Interviewer: The surface this nanobody covers is a helix rich in acidic residues, the loop after it and neighbouring strands, on a bacterial YbhB/YbcL family Raf kinase inhibitor-like protein.

The target is: MQLLSPAFDYGKPIPKKYTCQGINISPPLIFKDVPAEAKSLALIVEDPDVPKNLREDGLWIHWVVYNLSPAITELVEGASIFAVQGLNTSGKGCYEGPCPPDRQHRYFFYCYALDTILPSEENVTRDQLLEVMEGHTIDNAELMGTYEKD

The starting binder is: QVQLVESGGGLVQAGGSLRLSCAASGFTHMAQGAAWFRRAPGKEREFVAAISWSKGSTYYTDSVKGRFTISRDHAKNTVSLQMNSLRPEDTAVYYCARSLIFKNYYDESKYQYWGQGTRVTVSA

The predicted pose of the binder on its target:
Amino acid sequence: MQLLSPAFDYGKPIPKKYTCQGINISPPLIFKDVPAEAKSLALIVEDPDVPKNLREDGLWIHWVVYNLSPAITELVEGASIFAVQGLNTSGKGCYEGPCPPDRQHRYFFYCYALDTILPSEENVTRDQLLEVMEGHTIDNAELMGTYEKD
Amino acid sequence: QVQLVESGGGLVQAGGSLRLSCAASGFTHMAQGAAWFRRAPGKEREFVAAISWSKGSTYYTDSVKGRFTISRDHAKNTVSLQMNSLRPEDTAVYYCARSLIFKNYYDESKYQYWGQGTRVTVSA
């Protein structure tokens, strides 16, 4: 399985359009080679480079999505999400773009192929999603982009 | 780049204890499994213990149950093996391993990342 973006290559800067310095919409994503046995997909976007004096775990969750169709081939920029959206670190059920306070940060886009459909619940956190996916994950993919504020 | 470094090996008398540690760098939160394998002189590498990263579910080969304890520390990104009541048969090079998916935890082919190993010698 692969996760790609037409807006940036792995390890390259995320365009301002998808960040707090632009219109702050989700970037376009392409899903390739999803396992035929997959019943759903999950997507987690996170920044592990947060200064520890701001967050003890050094982590900011930008997007939590699960129960995506395994037949999906793309999400267009700013897509309406036909799946369950969990809470980002701001406590909102949506994408929140990069807004690093100090230096260039890495933003990891993780896709998980699952052998089941998970219960649809409100306000699911990243940690809760990781816990309930464990034992059901059959494939995963990683995309990474960077960002630094002007 | 993901790197695993084991430490805590050494020489110990039978009945003694050692604590192995495995530090990981470059890891993302996508890795779901951690394990210890061992290779005794002249033998193939064998499964010792595994832990799931999020749930913390633990699994052990029968010969170490009740004597060995695997644990993980999310904040330090480390996995550890507490080895108690050591026997001469536990003499081996111990390898730390990490997997992207936690399935078939006893199968070394399911682990993508490996340390170089730390030697444990248990004298009679």
């Amino acid at each position: 399985m692969q996760l790609l973006s037409p807006a940036f290559d792995y390890g390259k800067p995320i365009p301002k359009k998808y960040t707090c310095q632009g219109i702050n919409i989700s970037p376009p994503l392409i899903f390739k080679d999803v396992p035929a046995e997959a019943k759903s997909l999950a997507l987690i976007v996170e920044d592990p480079d947060v200064p520890k004096n701001l967050r003890e775990d050094g982590l900011w969750i930008h997007w939590v999505v699960y129960n995506l169709s395994p037949a999906i081939t793309e999400l267009v920029e700013g897509a309406s999400i036909f799946a369950v959206q969990g809470l980002n670190t701001s406590g909102k059920g949506c994408y929140e773009g990069p807004c690093p306070p100090d230096r260039q940060h890495r933003y990891f886009f993780y896709c998980y192929a699952l052998d089941t459909i998970l219960p649809s619940e409100e306000n699911v956190t990243r940690d809760q999603l990781l816990e309930v996916m464990e034992g059901h994950t059959i494939d995963n993919a990683e995309l990474m982009g960077t960002y630094e504020k002007d | 780049q993901v790197q695993l470094v084991e430490s805590g090996g050494g020489l110990v008398q039978a009945g003694g204890s050692l604590r192995l540690s495995c530090a990981a760098s470059g890891f993302t939160h996508m890795a779901q499994g951690a394990a210890w394998f061992r290779r005794a002189p002249g033998k193939e590498r064998e499964f010792v213990a595994a832990i799931s990263w999020s749930k913390g579910s633990t699994y052990y080969t029968d010969s170490v149950k009740g004597r060995f304890t695997i644990s993980r520390d999310h904040a330090k990104n480390t996995v550890s093996l507490q080895m108690n009541s050591l026997r001469p048969e536990d003499t081996a090079v111990y390898y730390c391993a990490r997997s992207l998916i936690f399935k078939n935890y006893y199968d070394e082919s399911k682990y993508q990342y490996w340390g170089q190993g730390t030697r444990v010698t248990v004298s009679a």

How are the variants compared?

Designer: Each is set against the reference, the best design so far. Every structure, and every verdict on whether binding rises, falls or holds, is computed rather than measured. Numbering is sequential along each chain, not an antibody scheme.

Interviewer: How would editing the binder's His29 to Ser, in CDR1, change the interaction?

Designer: It is predicted to strengthen it, making this the reference. His29 rests against the target's Glu46, while serine only grazes its Tyr110, so contacts alone don't explain the gain.

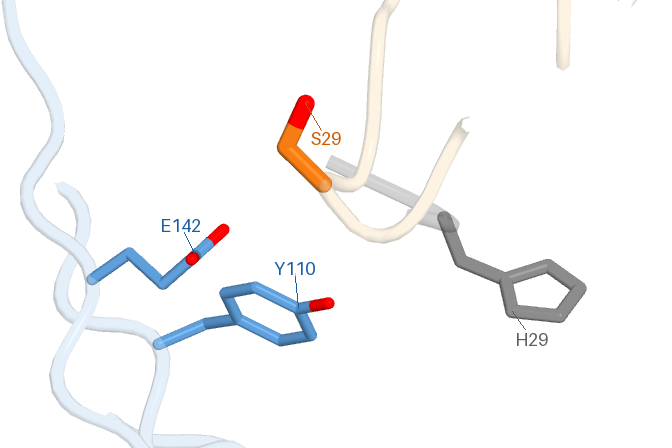
His29 to Ser near target Tyr110 and Glu142, with the old side chain gray, the new orange and target residues blue. Each close-up shows one of several predicted models, with close polar atoms joined by dashes; only those that persist from model to model count as bonds in the text.

Interviewer: Is the binder improved by Ser29 to Asp?

Designer: It appears not; predicted binding worsens sharply. Serine's light touch on target Tyr110 gives way to no reliable placement of the binder. The added charge may not suit this particular reference.

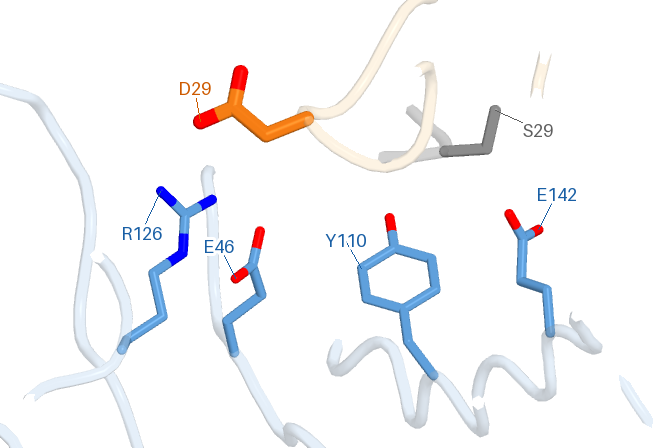
Ser29 to Asp, overlaid on the earlier pose, near target Glu46, Tyr110, Arg126 and Glu142.

Interviewer: With Lys55 to Val, in CDR2, is binding tightened or loosened?

Designer: Greatly loosened, by the prediction. Lys55 lies against target Glu131 and Glu134, hydrogen bonding with the latter. Valine yields no dependable pose, perhaps for lack of reach and charge.

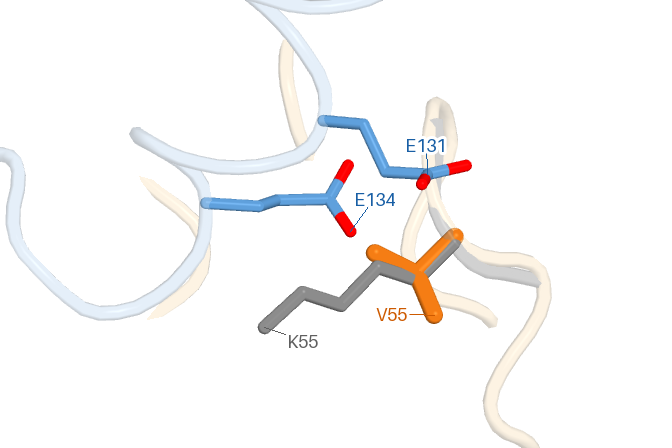
Lys55 to Val, overlaid on the earlier pose, near target Glu131 and Glu134.

Interviewer: Does the Met30 to Thr variant, in CDR1, weaken or strengthen the association?

Designer: Weakens it, as modelled. Methionine nestles against target Tyr110, Tyr112 and Leu130. Threonine loses Tyr112, probably because it is shorter.

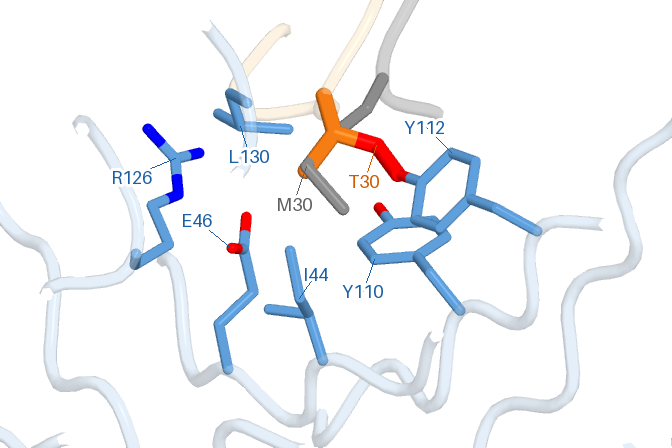
Met30 to Thr among target Tyr110, Tyr112 and Leu130.

Interviewer: How would Met30 to Gly change the interaction?

Designer: It is expected to weaken it severely. Glycine has no side chain to fill methionine's space, which may be why no convincing complex emerges.

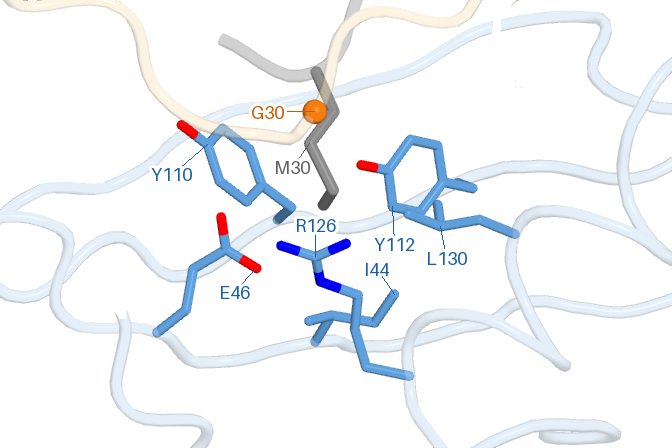
Met30 to Gly among target Tyr110, Tyr112 and Leu130.

Interviewer: Is the binder improved by Met30 to Tyr with Ile101 to Val, in CDR3?

Designer: Apparently not; computed binding is far worse, and the pose uncertain. Tyrosine may crowd methionine's site, or valine may reduce Ile101's packing against target Thr137, Ile138 and Asp139. The two effects can't be separated.

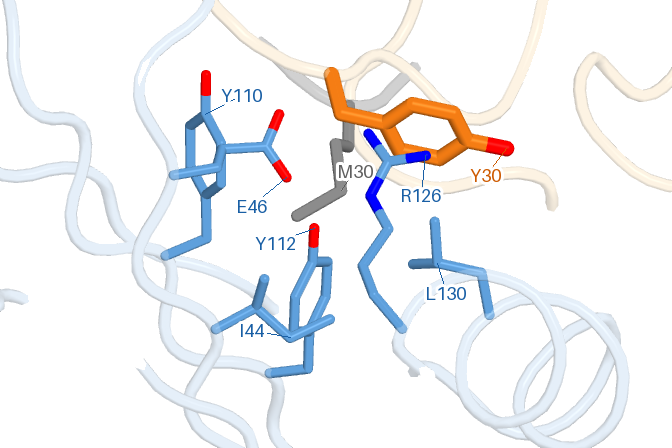
Met30 to Tyr among target Tyr110, Tyr112 and Leu130.

Interviewer: With Ser29 to Asp and Lys55 to Arg, is binding tightened or loosened?

Designer: Much loosened, in the prediction, with no trustworthy pose to inspect. Asp29 does that alone, so this says little about arginine against the target's glutamates.

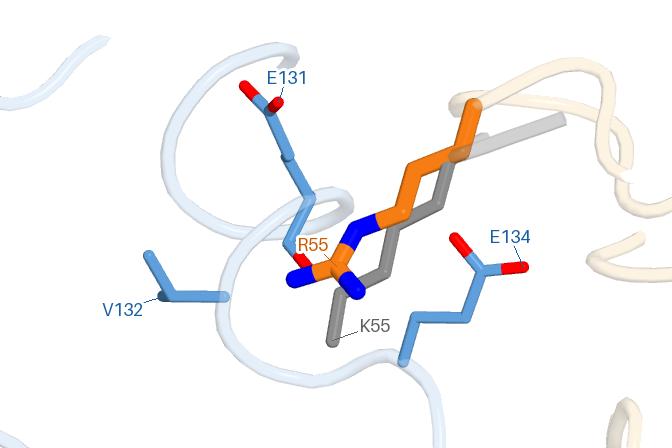
Lys55 to Arg near target Glu131, Val132 and Glu134.

Interviewer: Does the Met30 to Ser variant weaken or strengthen the association?

Designer: Weakens it greatly, as computed, leaving the binder's placement unresolved. Small, polar serine presumably cannot replace methionine's packing against the target's tyrosines and leucine.

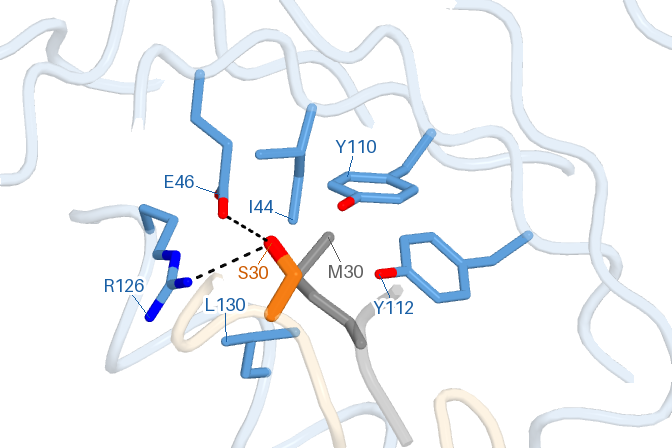
Met30 to Ser among target Tyr110, Tyr112 and Leu130.

Interviewer: How would Lys55 to Asn change the interaction?

Designer: It is predicted to weaken it sharply, and no clear pose remains. Polarity alone seems a poor substitute for a long, positive side chain along target Glu131 and Glu134.

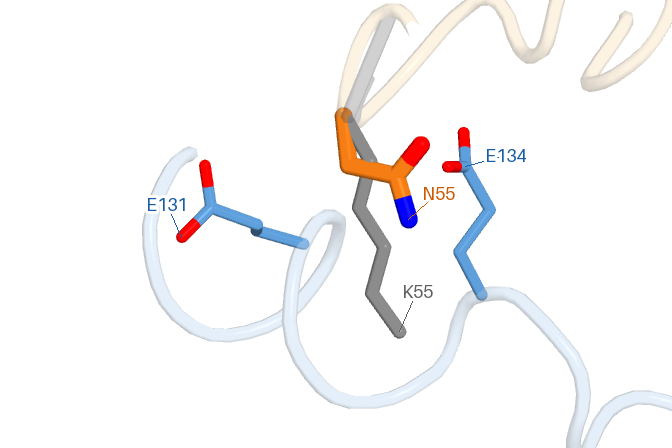
Lys55 to Asn, overlaid on the earlier pose, near target Glu131 and Glu134.

Interviewer: Is the binder improved by Thr28 to Ala, in CDR1, with Ser54 to Asn, in CDR2?

Designer: It appears not; predicted binding hardly changes, so the reference stays. Neither residue at 28 makes a lasting contact. Asn54 trades packing on target Glu131 for Leu130 and Glu134 and adds a hydrogen bond to Glu134, while Met30 reaches target Ala141, all without evident benefit.

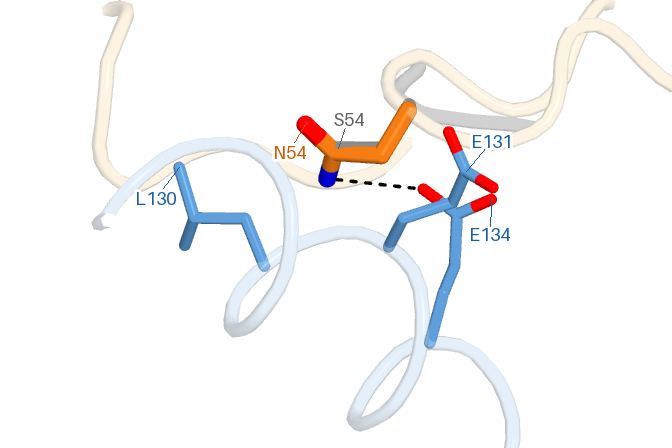
Ser54 to Asn near target Leu130, Glu131 and Glu134.

Interviewer: With Lys103 to Tyr, in CDR3, is binding tightened or loosened?

Designer: Greatly loosened, as modelled, with no credible pose. Lys103 forms a salt bridge with target Asp115, which neutral tyrosine cannot, so the charge probably matters.

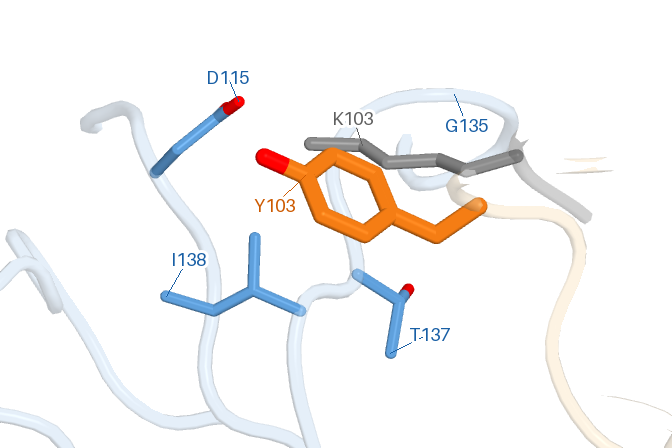
Lys103 to Tyr near target Asp115, Gly135, Thr137 and Ile138.

Interviewer: Does Ser29 to Asp with Ser54 to Arg weaken or strengthen the association?

Designer: Strengthens it, by the prediction, and both edits enter the reference. Asp29 gains a salt bridge with target Arg126. Arg54 gains one with target Asp127 and extends serine's packing from Glu131 to Leu130 and Glu134, despite lying near the positive Arg126. Elsewhere, binder Gln32 shifts its packing from target Thr137 to Glu134, and Lys103 picks up target Gly135 and His136.

Since Asp29 alone fares badly, its effect seems to depend on its partner, perhaps because together they complement adjacent, opposite charges. No variant isolates Arg54.

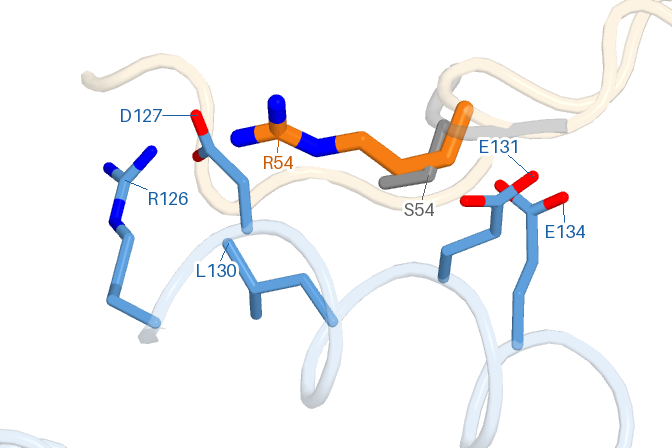
Ser54 to Arg near target Arg126, Asp127, Leu130, Glu131 and Glu134.

Interviewer: How would Met30 to Gln change the interaction?

Designer: It is expected to weaken it. Glutamine keeps target Tyr110 and hydrogen bonds to it but loses Tyr112 and Leu130, apparently a poor exchange. Binder Ile101 also gains target Asn140, while Lys103 loses target His136.

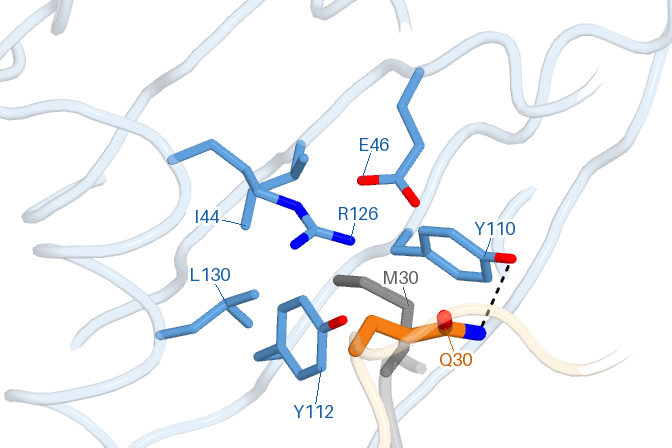
Met30 to Gln among target Tyr110, Tyr112 and Leu130.

Interviewer: Is the binder improved by Ala34 to Ser, in CDR1, with Ser52 to Thr, in CDR2?

Designer: It seems not; modelled binding is far worse. Ser52 hydrogen bonds to target Glu134, which threonine merely brushes, and Lys103 loses target Gly135 and His136. Threonine's extra methyl may interfere, though position 34, without a consistent target contact, could act indirectly.

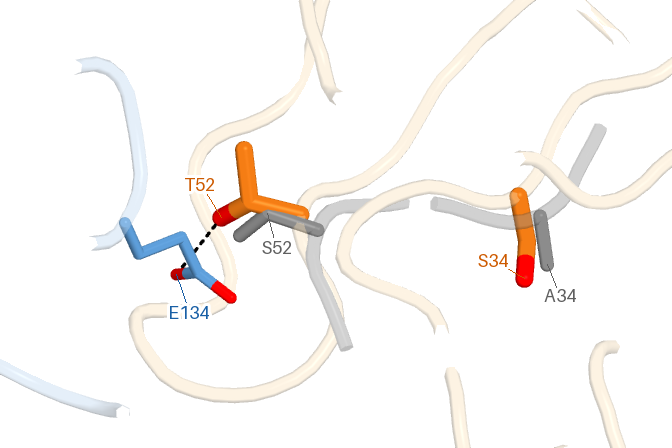
Ser52 to Thr and Ala34 to Ser, with target Glu134.

Interviewer: With Lys55 to Arg alone, is binding tightened or loosened?

Designer: Loosened, by the look of the prediction. Arginine bonds to the backbone of target Glu131 but loses the packing there and a bond to Glu134's backbone. Shape appears to count alongside charge.

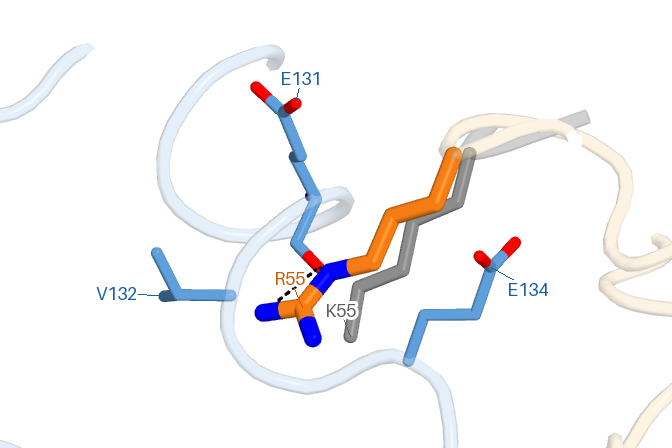
Lys55 to Arg beside target Glu131, Val132 and Glu134.

Interviewer: Does Thr28 to Ile with Phe102 to Lys, in CDR3, weaken or strengthen the association?

Designer: Weakens it severely, as computed, with no settled pose. Thr28 only skims target Tyr110, and Phe102 target Gly135, so their contacts don't explain such a loss.

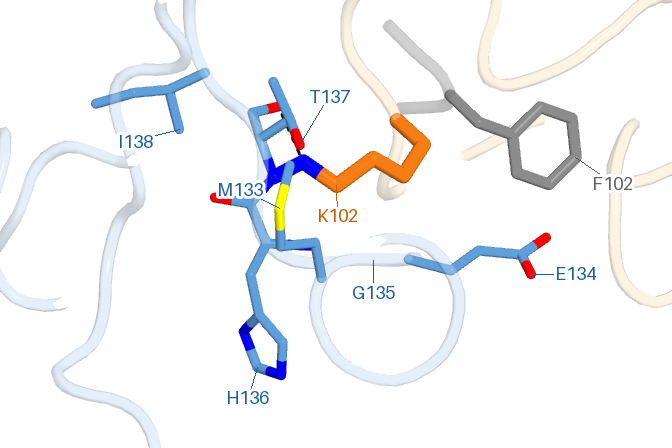
Phe102 to Lys near target Met133 through Ile138.

Interviewer: How would Met30 to His change the interaction?

Designer: It is predicted to strengthen it, and His30 joins the reference. It keeps methionine's packing on target Tyr110 and Leu130, adds Glu46, and hydrogen bonds to Glu46, Tyr112 and Arg126. A compact polar ring seems both to fill the site and to satisfy its polar groups. Binder Arg54 and Lys103 do lose packing on target Glu134 and His136, respectively.

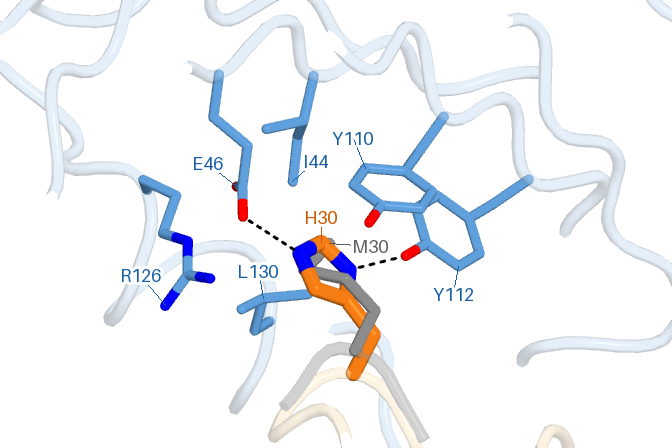
Met30 to His among target Glu46, Tyr110, Tyr112, Arg126 and Leu130.

Interviewer: Is the binder improved by Arg54 to Lys with Lys103 to Arg?

Designer: It appears so in the prediction, and both are kept. Lys54 retains the salt bridge to target Asp127 and regains packing on Glu134. Arg103 retains the bridge to target Asp115, bonds to Gly135's backbone and leans on Ile138. Either edit could supply the gain.

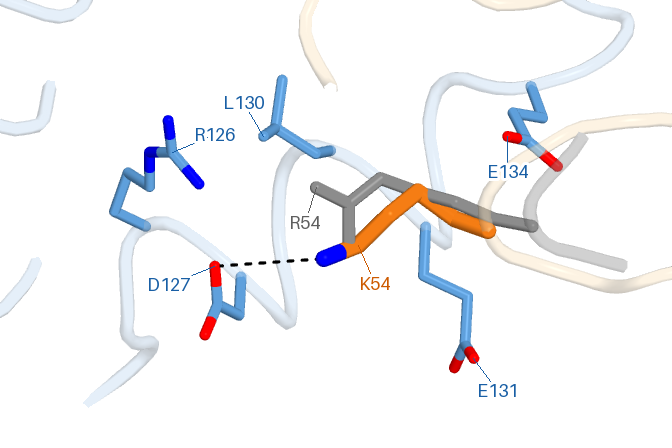
Arg54 to Lys near target Arg126, Asp127, Leu130, Glu131 and Glu134.

Interviewer: Which design ranks highest overall?

Designer: That one, with Asp29, His30, Lys54 and Arg103. Its predicted binding is far better than the start's, and its interface is modelled with confidence.

Its sequence is: QVQLVESGGGLVQAGGSLRLSCAASGFTDHAQGAAWFRRAPGKEREFVAAISWKKGSTYYTDSVKGRFTISRDHAKNTVSLQMNSLRPEDTAVYYCARSLIFRNYYDESKYQYWGQGTRVTVSA

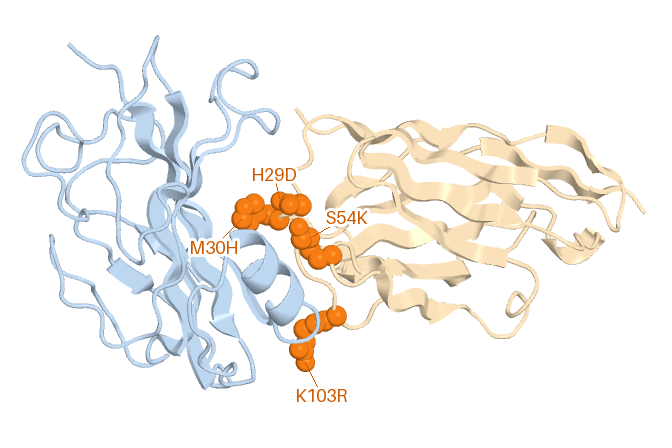
The final complex, target pale blue and binder pale orange, with side chains that differ from the start as orange spheres.

Interviewer: What does this target want from a binder?

Designer: The predictions favor surrounding target Glu134 with hydrogen bonds from Ser52 and the backbone of binder residues 53 to 55, with lysine specifically at 55. They favor long positive side chains at 54 and 103, facing target Asp127 and Asp115, and histidine at 30 for both packing and hydrogen bonds. Binder Gln32 and Ile101 cover the area around target Thr137. Asp29 pairs with target Arg126, but is favored only in variants with a positive residue at 54.

They disfavor small residues or glutamine at 30, valine, asparagine or arginine at 55, and tyrosine at 103. The paired edits at 30 and 101, 34 and 52, and 28 and 102 also fare poorly, though neither member of a pair can be singled out.